Nanobody design against a death-on-curing family toxin

The target is a type II toxin-antitoxin system death-on-curing family toxin.

Target sequence: MSEPHWIARNVADAIHQDQLKRHGGRAGVRDENAIESALARPRNKFSYSMRAKVWELAAAYGYGLARNHGYTDGNKRVAFAVMYTFLGLNGWHLRVSEPEVVVVVTDLAAGEITEPALAKWLKAHGVPEKG

Starting nanobody, numbered sequentially: QVQLQESGGGLVQAGGSLRLSCAKSGRSLITYNIGWFRQAPGKEREFVAAINGLSLETNYADSVKGRFTILRDKGMNTAYLQMNSLEPEDTAVYYCAARRLKRGGSGGYDFWGQGTQVTVSS

Computed backbone of the complex, before any changes:
């Protein structure tokens, strides 16, 4: 695939602030390196394989953000919102119910869902934006 | 504790159709593999179909491919087995089974229903 539009750190932070405004939680960064590592993960995956699919790159974002716990609060919500935003920037929309999202991000944070399994979930629920 | 309850079994003529349901208590099916198995009298329990609740990938025994379809309800606790073009050889007790996607170790399914009878007459 061609190089996707990436989520920069300032965009991830804006998403984080928006999630806190909507749903509550304490502001702040608990671990700077955890956030930077999570945001680097999809870029690193792309650099190793030009065949990486958009949902695999989105899953790298979500897995890293949910597992690394770089923000004080809202890591699960940020993980989903970043995946959703990344897919949207790159021509994909997720068709999935909010109850299913809650189960998936909760189990992702708890270590019950691997990154490849998360990518398959995104693929199963992703639809192309109008073509 | 996960509990599974099958329903929808019954008597049907050869060539007919039935839809079995598997209702799961507790956590959603989304993070489970859900399987259907069957056991005819005097035979060992055999695999019929499975669905990965997360990826929606499916797998079927050769004897039912093209005739049976496994599905899960959107975000709900119910999986289905749509059985078309039924044959007398499909007569069995059908069991629903579940296994967490991240379950450690190898082997089969951890949770089983009580079964529902399907009888296909000539």
């Amino acid at each position: 695939m061609s190089e996707p539009h990436w989520i920069a750190r300032n965009v991830a932070d804006a998403i984080h602030q928006d999630q806190l405004k909507r749903h509550g939680g304490r502001a702040g960064v608990r671990d700077e390196n955890a956030i930077e590592s999570a945001l680097a993960r999809p870029r690193n995956k792309f650099s190793y394989s030009m065949r990486a699919k958009v949902w695999e790159l989105a899953a790298a974002y979500g897995y890293g953000l949910a597992r690394n716990h770089g923000y004080t609060d809202g890591n699960k919500r940020v993980a989903f919102a970043v995946m959703y935003t990344f897919l949207g920037l790159n021509g994909w929309h997720l068709r999935v119910s909010e109850p299913e999202v809650v189960v998936v991000v909760t189990d992702l944070a708890a270590g019950e869902i691997t990154e490849p399994a998360l990518a398959k979930w995104l693929k199963a629920h992703g639809v192309p934006e109008k073509g | 504790q996960v509990q599974l309850q099958e329903s929808g079994g019954g008597l049907v003529q050869a060539g007919g159709s039935l839809r079995l349901s598997c209702a799961k208590s507790g956590r959603s099916l989304i993070t489970y593999n859900i399987g259907w198995f069957r056991q005819a009298p005097g035979k060992e329990r055999e695999f019929v179909a499975a669905i990965n609740g997360l990826s929606l990938e499916t797998n079927y025994a050769d004897s039912v491919k093209g005739r049976f379809t496994i599905l899960r309800d959107k975000g709900m606790n119910t999986a289905y087995l749509q059985m078309n073009s039924l044959e007398p050889e499909d007569t069995a007790v059908y069991y629903c089974a579940a296994r967490r996607l991240k379950r450690g170790g190898s082997g089969g399914y951890d949770f089983w229903g009580q079964g529902t009878q399907v009888t296909v007459s000539s």

All structures and binding effects here are computed predictions, not measurements.

1. How does the starting nanobody, our first reference, respond to Arg27 to Glu, Ser28 to Thr and Ser55 to Asp? Arg27 forms a salt bridge with target Asp107, Ser28 grazes target Val103, and Ser55 rests against target Lys120. Result: The mutant ranks far lower and has no reliable binding pose. Glu27 may be repelled by the aspartate that arginine attracted.

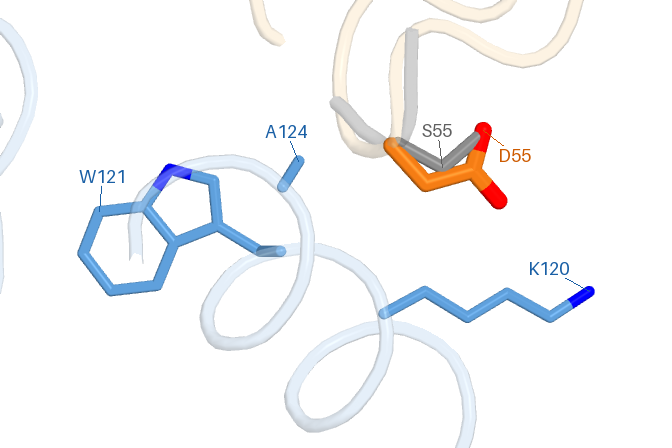
Ser55 to Asp on the reference pose, with the old side chain gray, the new one orange, and target Lys120, Trp121 and Ala124 blue. The close-ups each come from a single predicted structure, whose polar contacts are dashed; a bond that most other predictions lack is treated as absent in the text.

2. What about Ser28 to Thr with Leu56 to Met? The original residues only brush target Val103 and Ala124, respectively. Result: The pair is expected to hurt badly, leaving the placement uncertain. Such faint contacts do not explain so large a drop.

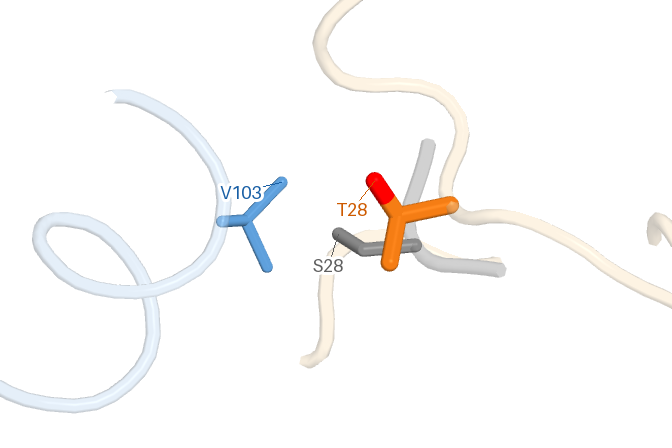
Ser28 to Thr beside target Val103.

3. What follows from Leu54 to Tyr, Leu56 to Glu and Arg100 to Asn? Leu54 nestles against target Ile113, Ala117 and Trp121, while Leu56 and Arg100 skim target Ala124 and Glu112. Result: By the model, binding is much less likely, and no convincing pose emerges. Tyrosine may be too bulky for leucine's hydrophobic patch.

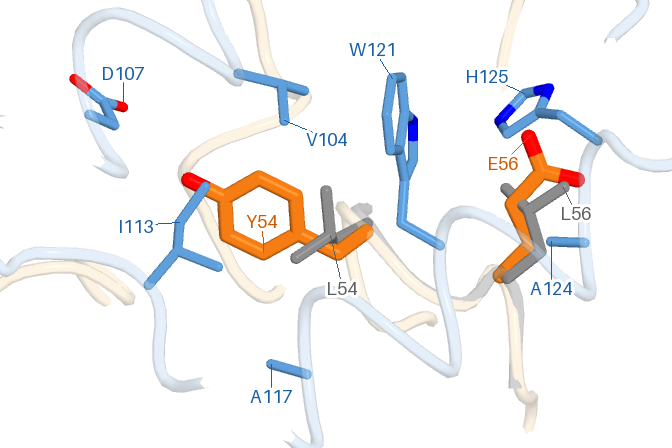
Leu54 to Tyr and Leu56 to Glu on the reference pose, near target Ile113, Ala117, Trp121 and Ala124.

4. How do Thr31 to Phe, Leu56 to Gly and Arg100 to Gln fare? Thr31, in CDR1, hydrogen-bonds to target Asp107 and lies against it and Ile113. The other two make only glancing contact. Result: A much weaker binder is expected, with no dependable pose. Phenylalanine cannot supply the hydroxyl's hydrogen bond, which may contribute.

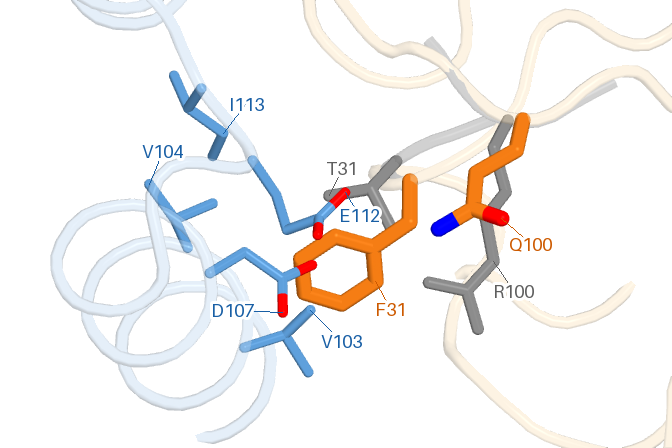
Thr31 to Phe and Arg100 to Gln on the reference pose, near target Asp107, Glu112 and Ile113.

5. What happens with Thr31 to Asn and Glu57 to Tyr? Thr31 bonds to target Asp107, and Glu57 forms a salt bridge with target Lys120. Result: This mutant ranks far below the reference and cannot be placed confidently. Asparagine can donate a hydrogen bond, but perhaps with unsuitable geometry, and tyrosine lacks glutamate's charge.

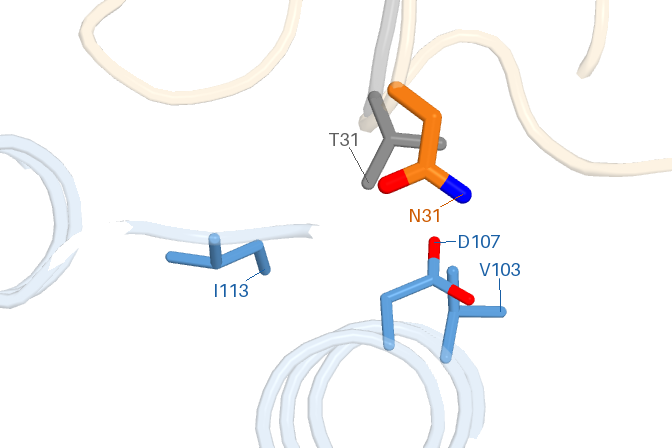
Thr31 to Asn on the reference pose, near target Val103, Asp107 and Ile113.

6. What comes of Thr31 to Ser and Ser55 to Val? Thr31 contacts target Asp107 and Ile113, while Ser55, in CDR2, leans on target Lys120. Result: The mutant ranks higher and becomes the reference. Ser31 keeps the hydrogen bond to Asp107 but gives up threonine's packing. Val55 reaches target Trp121 as well as Lys120, so added hydrophobic contact is a plausible reason, though both substitutions could matter.

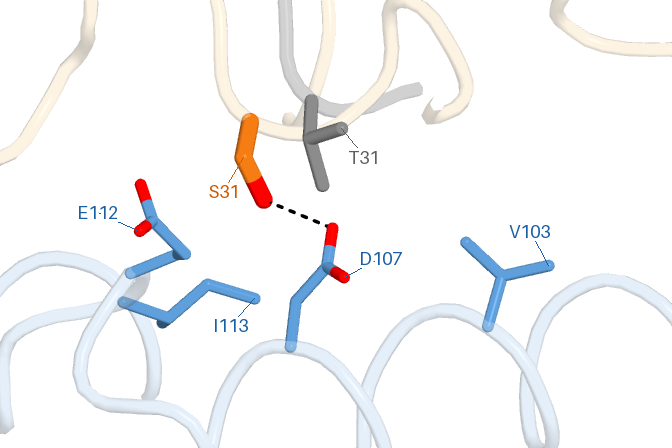
Thr31 to Ser among target Val103, Asp107, Glu112 and Ile113.

7. How do Ser31 to Pro and Lys102 to Tyr compare? Ser31 bonds to target Asp107, and Lys102, in CDR3, now both lies against target Glu112 and pairs with its charge. Result: The substitutions are expected to hurt greatly, and the pose becomes unreliable. Losing a polar partner for each acidic residue is a likely cause.

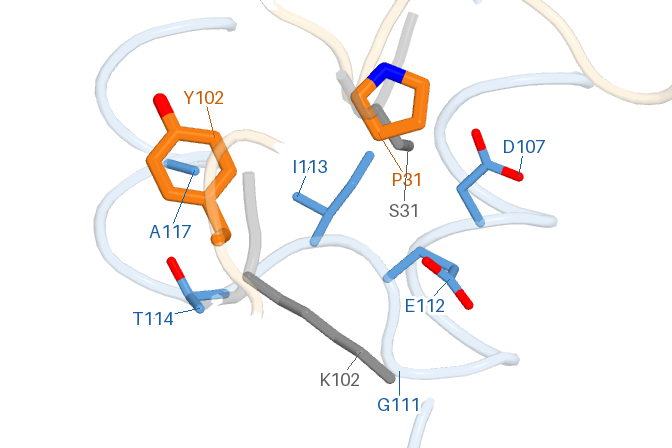
Lys102 to Tyr and Ser31 to Pro near target Asp107, Glu112 and Ile113.

8. What is the effect of Arg27 to Ile, Val55 to Met and Glu57 to Gln? Arg27 now just grazes target Asp107 and Glu112, Val55 rests on target Lys120 and Trp121, and Glu57 pairs with that lysine. Result: The model finds binding far less likely and settles on no clear pose. Two charges that complement the target disappear, and methionine may fit less neatly than valine.

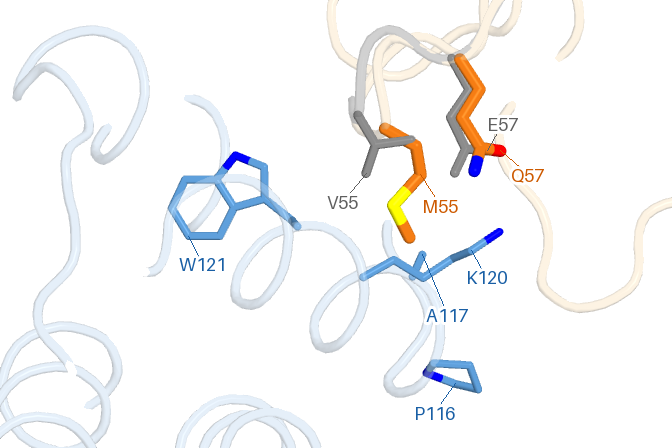
Val55 to Met and Glu57 to Gln on the reference pose, near target Lys120 and Trp121.

9. Where do Leu54 to Arg, Val55 to Lys and Lys102 to Glu lead? Leu54 and Val55 cover the patch around target Trp121, and Lys102 pairs with target Glu112. Result: The mutant ranks much lower, with no credible placement. It probably suffers from positive charges on a hydrophobic patch beside target Lys120, and from a negative charge facing Glu112.

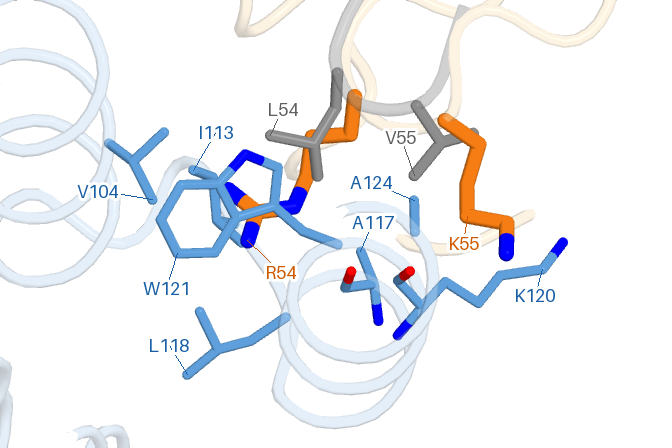
Leu54 to Arg and Val55 to Lys on the reference pose, near target Ile113, Lys120 and Trp121.

10. What about Ser28 to Glu with Ser31 to Ala? Ser28 brushes target Val103 and Asp107, and Ser31 hydrogen-bonds to that aspartate. Result: This is expected to be a far weaker binder, of uncertain pose. Alanine removes the hydroxyl while glutamate brings a like charge near Asp107, and either could be responsible.

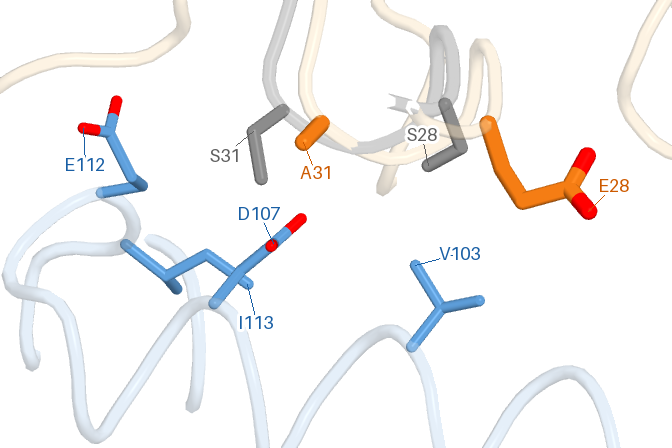
Ser31 to Ala and Ser28 to Glu near target Val103 and Asp107.

11. How does the reference respond to Leu54 to Trp and Lys102 to Glu? Leu54 sits against target Ile113, Ala117 and Trp121, and Lys102 bridges to target Glu112. Result: The pair is expected to hurt severely, with no trustworthy pose. Tryptophan is hydrophobic but may crowd the patch, although the charge reversal alone might explain the drop.

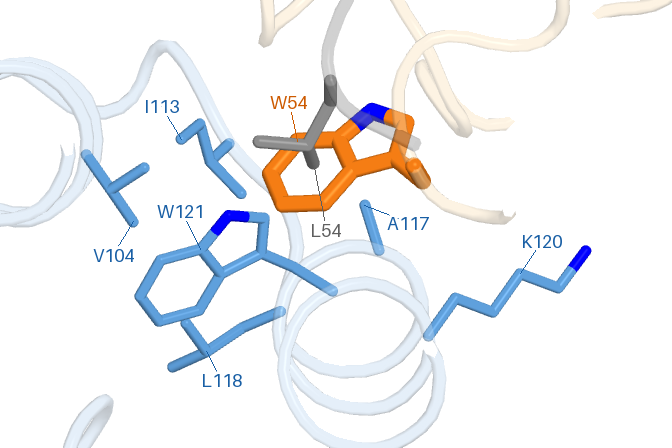
Leu54 to Trp near target Ile113, Ala117 and Trp121.

12. What do Asn33 to Phe, Val55 to Ser and Gly108 to Glu do? Only Val55 has steady target contacts, with Lys120 and Trp121. Result: The mutant ranks lower. Ser55 loses target Trp121 and merely skims Lys120 and Ala124, while Phe33 and Glu108 make no lasting contact. Nanobody Met76 gains contact with target Pro99. The drop fits a role for valine's hydrophobic packing without isolating it.

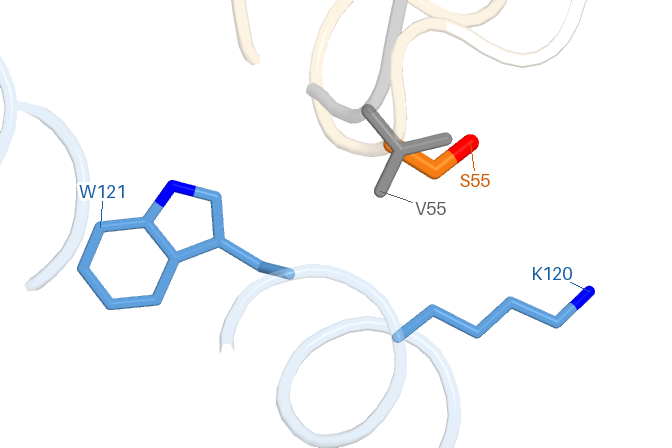
Val55 to Ser beside target Lys120 and Trp121.

13. What follows from Gly105 to Pro, Gly107 to Ala and Asp110 to Glu? None of these CDR3 residues touches the target consistently. Result: A stronger binder is expected, and it becomes the reference. The new residues also stay clear of the target. Nanobody Ser31 gains packing against target Asp107, while nanobody Arg100 loses a salt bridge with target Glu112. Replacing flexible glycines may steady the loop, but the contacts do not establish this.

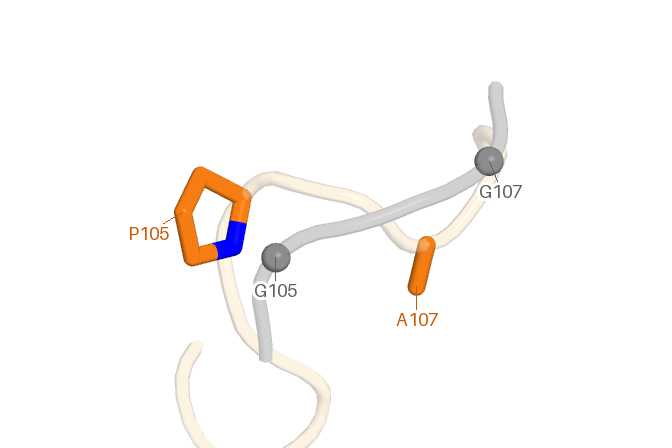
Gly105 to Pro and Gly107 to Ala, with no target residue close enough to draw.

14. How do Ser28 to Leu, Ser31 to Ile and Arg100 to Asp fare? Ser28 grazes target Val103 and Asp107, Ser31 bonds to and rests on that aspartate, and Arg100 brushes target Glu112. Result: Binding is much less likely by the model, which gives no firm pose. Hydrophobic side chains probably suit Asp107 poorly, and Asp100 may repel Glu112.

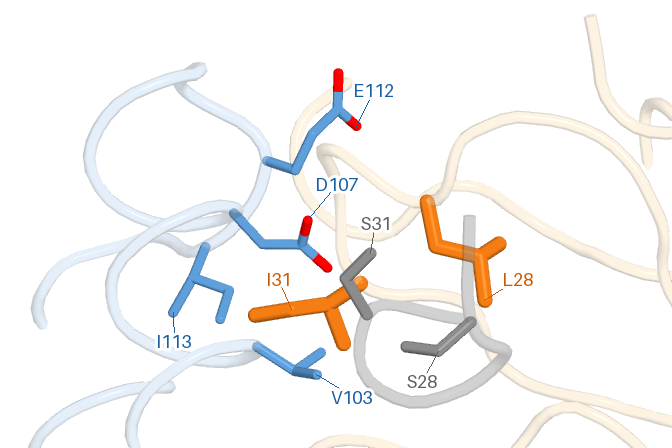
Ser31 to Ile and Ser28 to Leu on the reference pose, near target Val103 and Asp107.

15. What happens with Leu101 to Ile, Arg103 to Asp and Gly108 to Glu? These CDR3 residues have no persistent target contact. Result: The substitutions are expected to help, and all carry into the new reference. Only Ile101 reaches the target, grazing Ala117. Nanobody Ser31 loses its packing on target Asp107, and nanobody Glu57 its salt bridge with target Lys120. The contacts leave the gain unexplained.

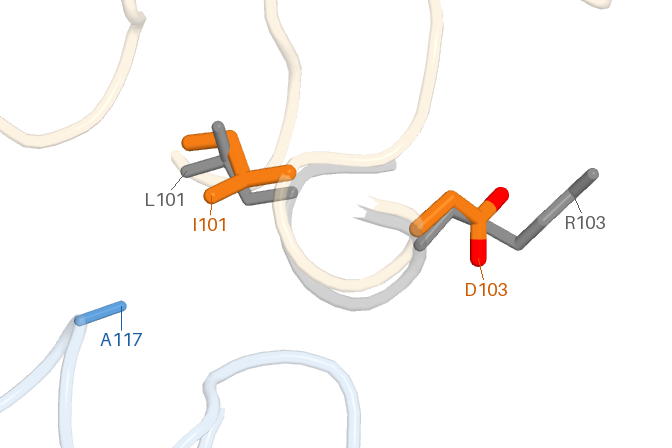
Leu101 to Ile and Arg103 to Asp, with target Ala117.

16. What comes of Ser31 to Gly, Val55 to Met and Arg100 to His? Ser31 still hydrogen-bonds to target Asp107, Val55 rests on target Lys120 and Trp121, and Arg100 again bridges to target Glu112. Result: The mutant ranks far lower and lacks a reliable pose. Glycine has no hydroxyl and histidine is mostly uncharged, so both polar interactions probably suffer.

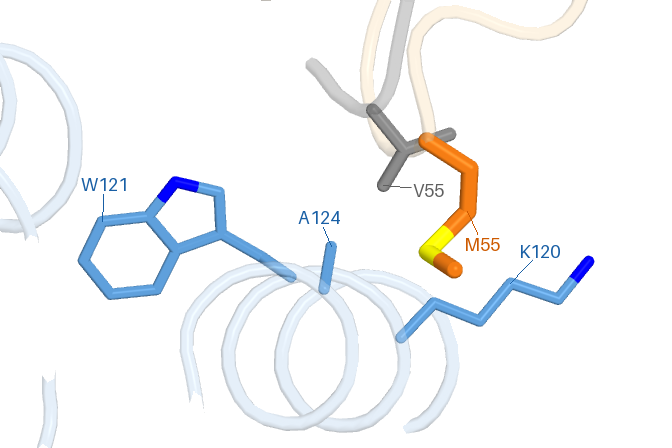
Val55 to Met on the reference pose, near target Lys120, Trp121 and Ala124.

17. What is the effect of Arg27 to His, Ser28 to Trp and Lys102 to His? Arg27 and Lys102 form salt bridges with target Asp107 and Glu112, respectively, and Ser28 skims target Val103 and Asp107. Result: A much weaker binder is expected, with its placement in doubt. Histidine is probably a poor stand-in for either long, charged side chain, and tryptophan may add crowding.

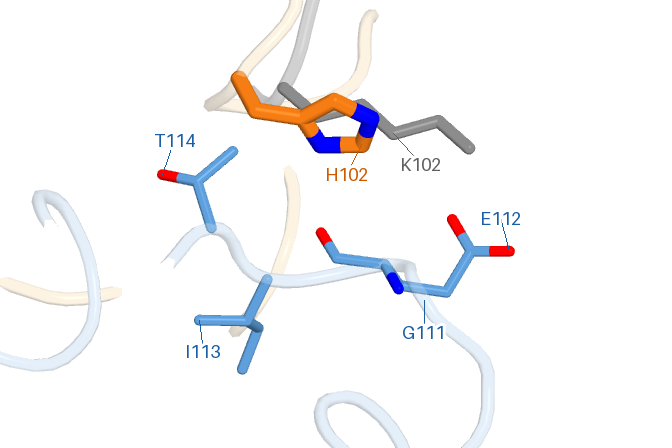
Lys102 to His near target Gly111, Glu112, Ile113 and Thr114.

The best design is mutant 15, which combines the substitutions of mutants 6, 13 and 15. It ranks far higher than the start, and its predicted interface is moderately confident.

Final sequence: QVQLQESGGGLVQAGGSLRLSCAKSGRSLISYNIGWFRQAPGKEREFVAAINGLVLETNYADSVKGRFTILRDKGMNTAYLQMNSLEPEDTAVYYCAARRIKDGPSAEYEFWGQGTQVTVSS

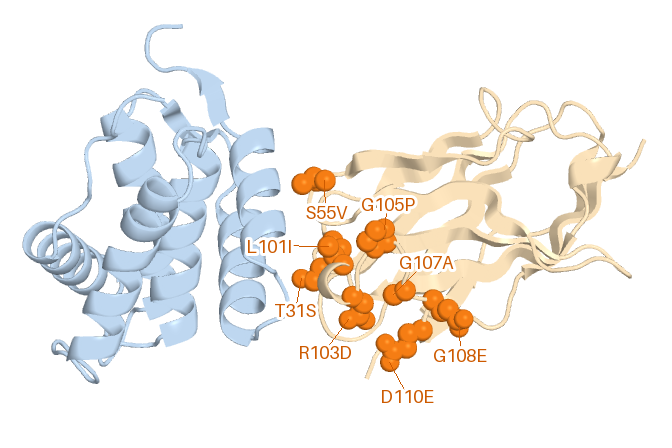
The final complex, with the target pale blue, the nanobody pale orange, and side chains that differ from the start as orange spheres.

What does this target want from a binder? At its acidic residues, the predictions favor positive partners: nanobody Arg27 for target Asp107, and nanobody Arg100 and Lys102 for target Glu112. They also favor a small hydroxyl-bearing side chain at nanobody position 31, serine or threonine, to hydrogen-bond with Asp107.

Elsewhere they favor modestly sized hydrophobic side chains. Nanobody Leu54 covers target Ile113, Ala117 and Trp121, and nanobody Val55 covers target Lys120 and Trp121. Nanobody Ile30, never varied, lies against target Glu100, Val103 and Val104, and framework Met76 also meets Glu100. CDR3 positions with little target contact leave room for predicted gains.

The predictions argue against acids facing target Asp107 or Glu112, losing the hydroxyl at nanobody position 31, bulky or charged replacements at 54 and 55, and disturbing Ser28. Because every mutant combines substitutions, these preferences are inferred from patterns, with no single residue's effect isolated.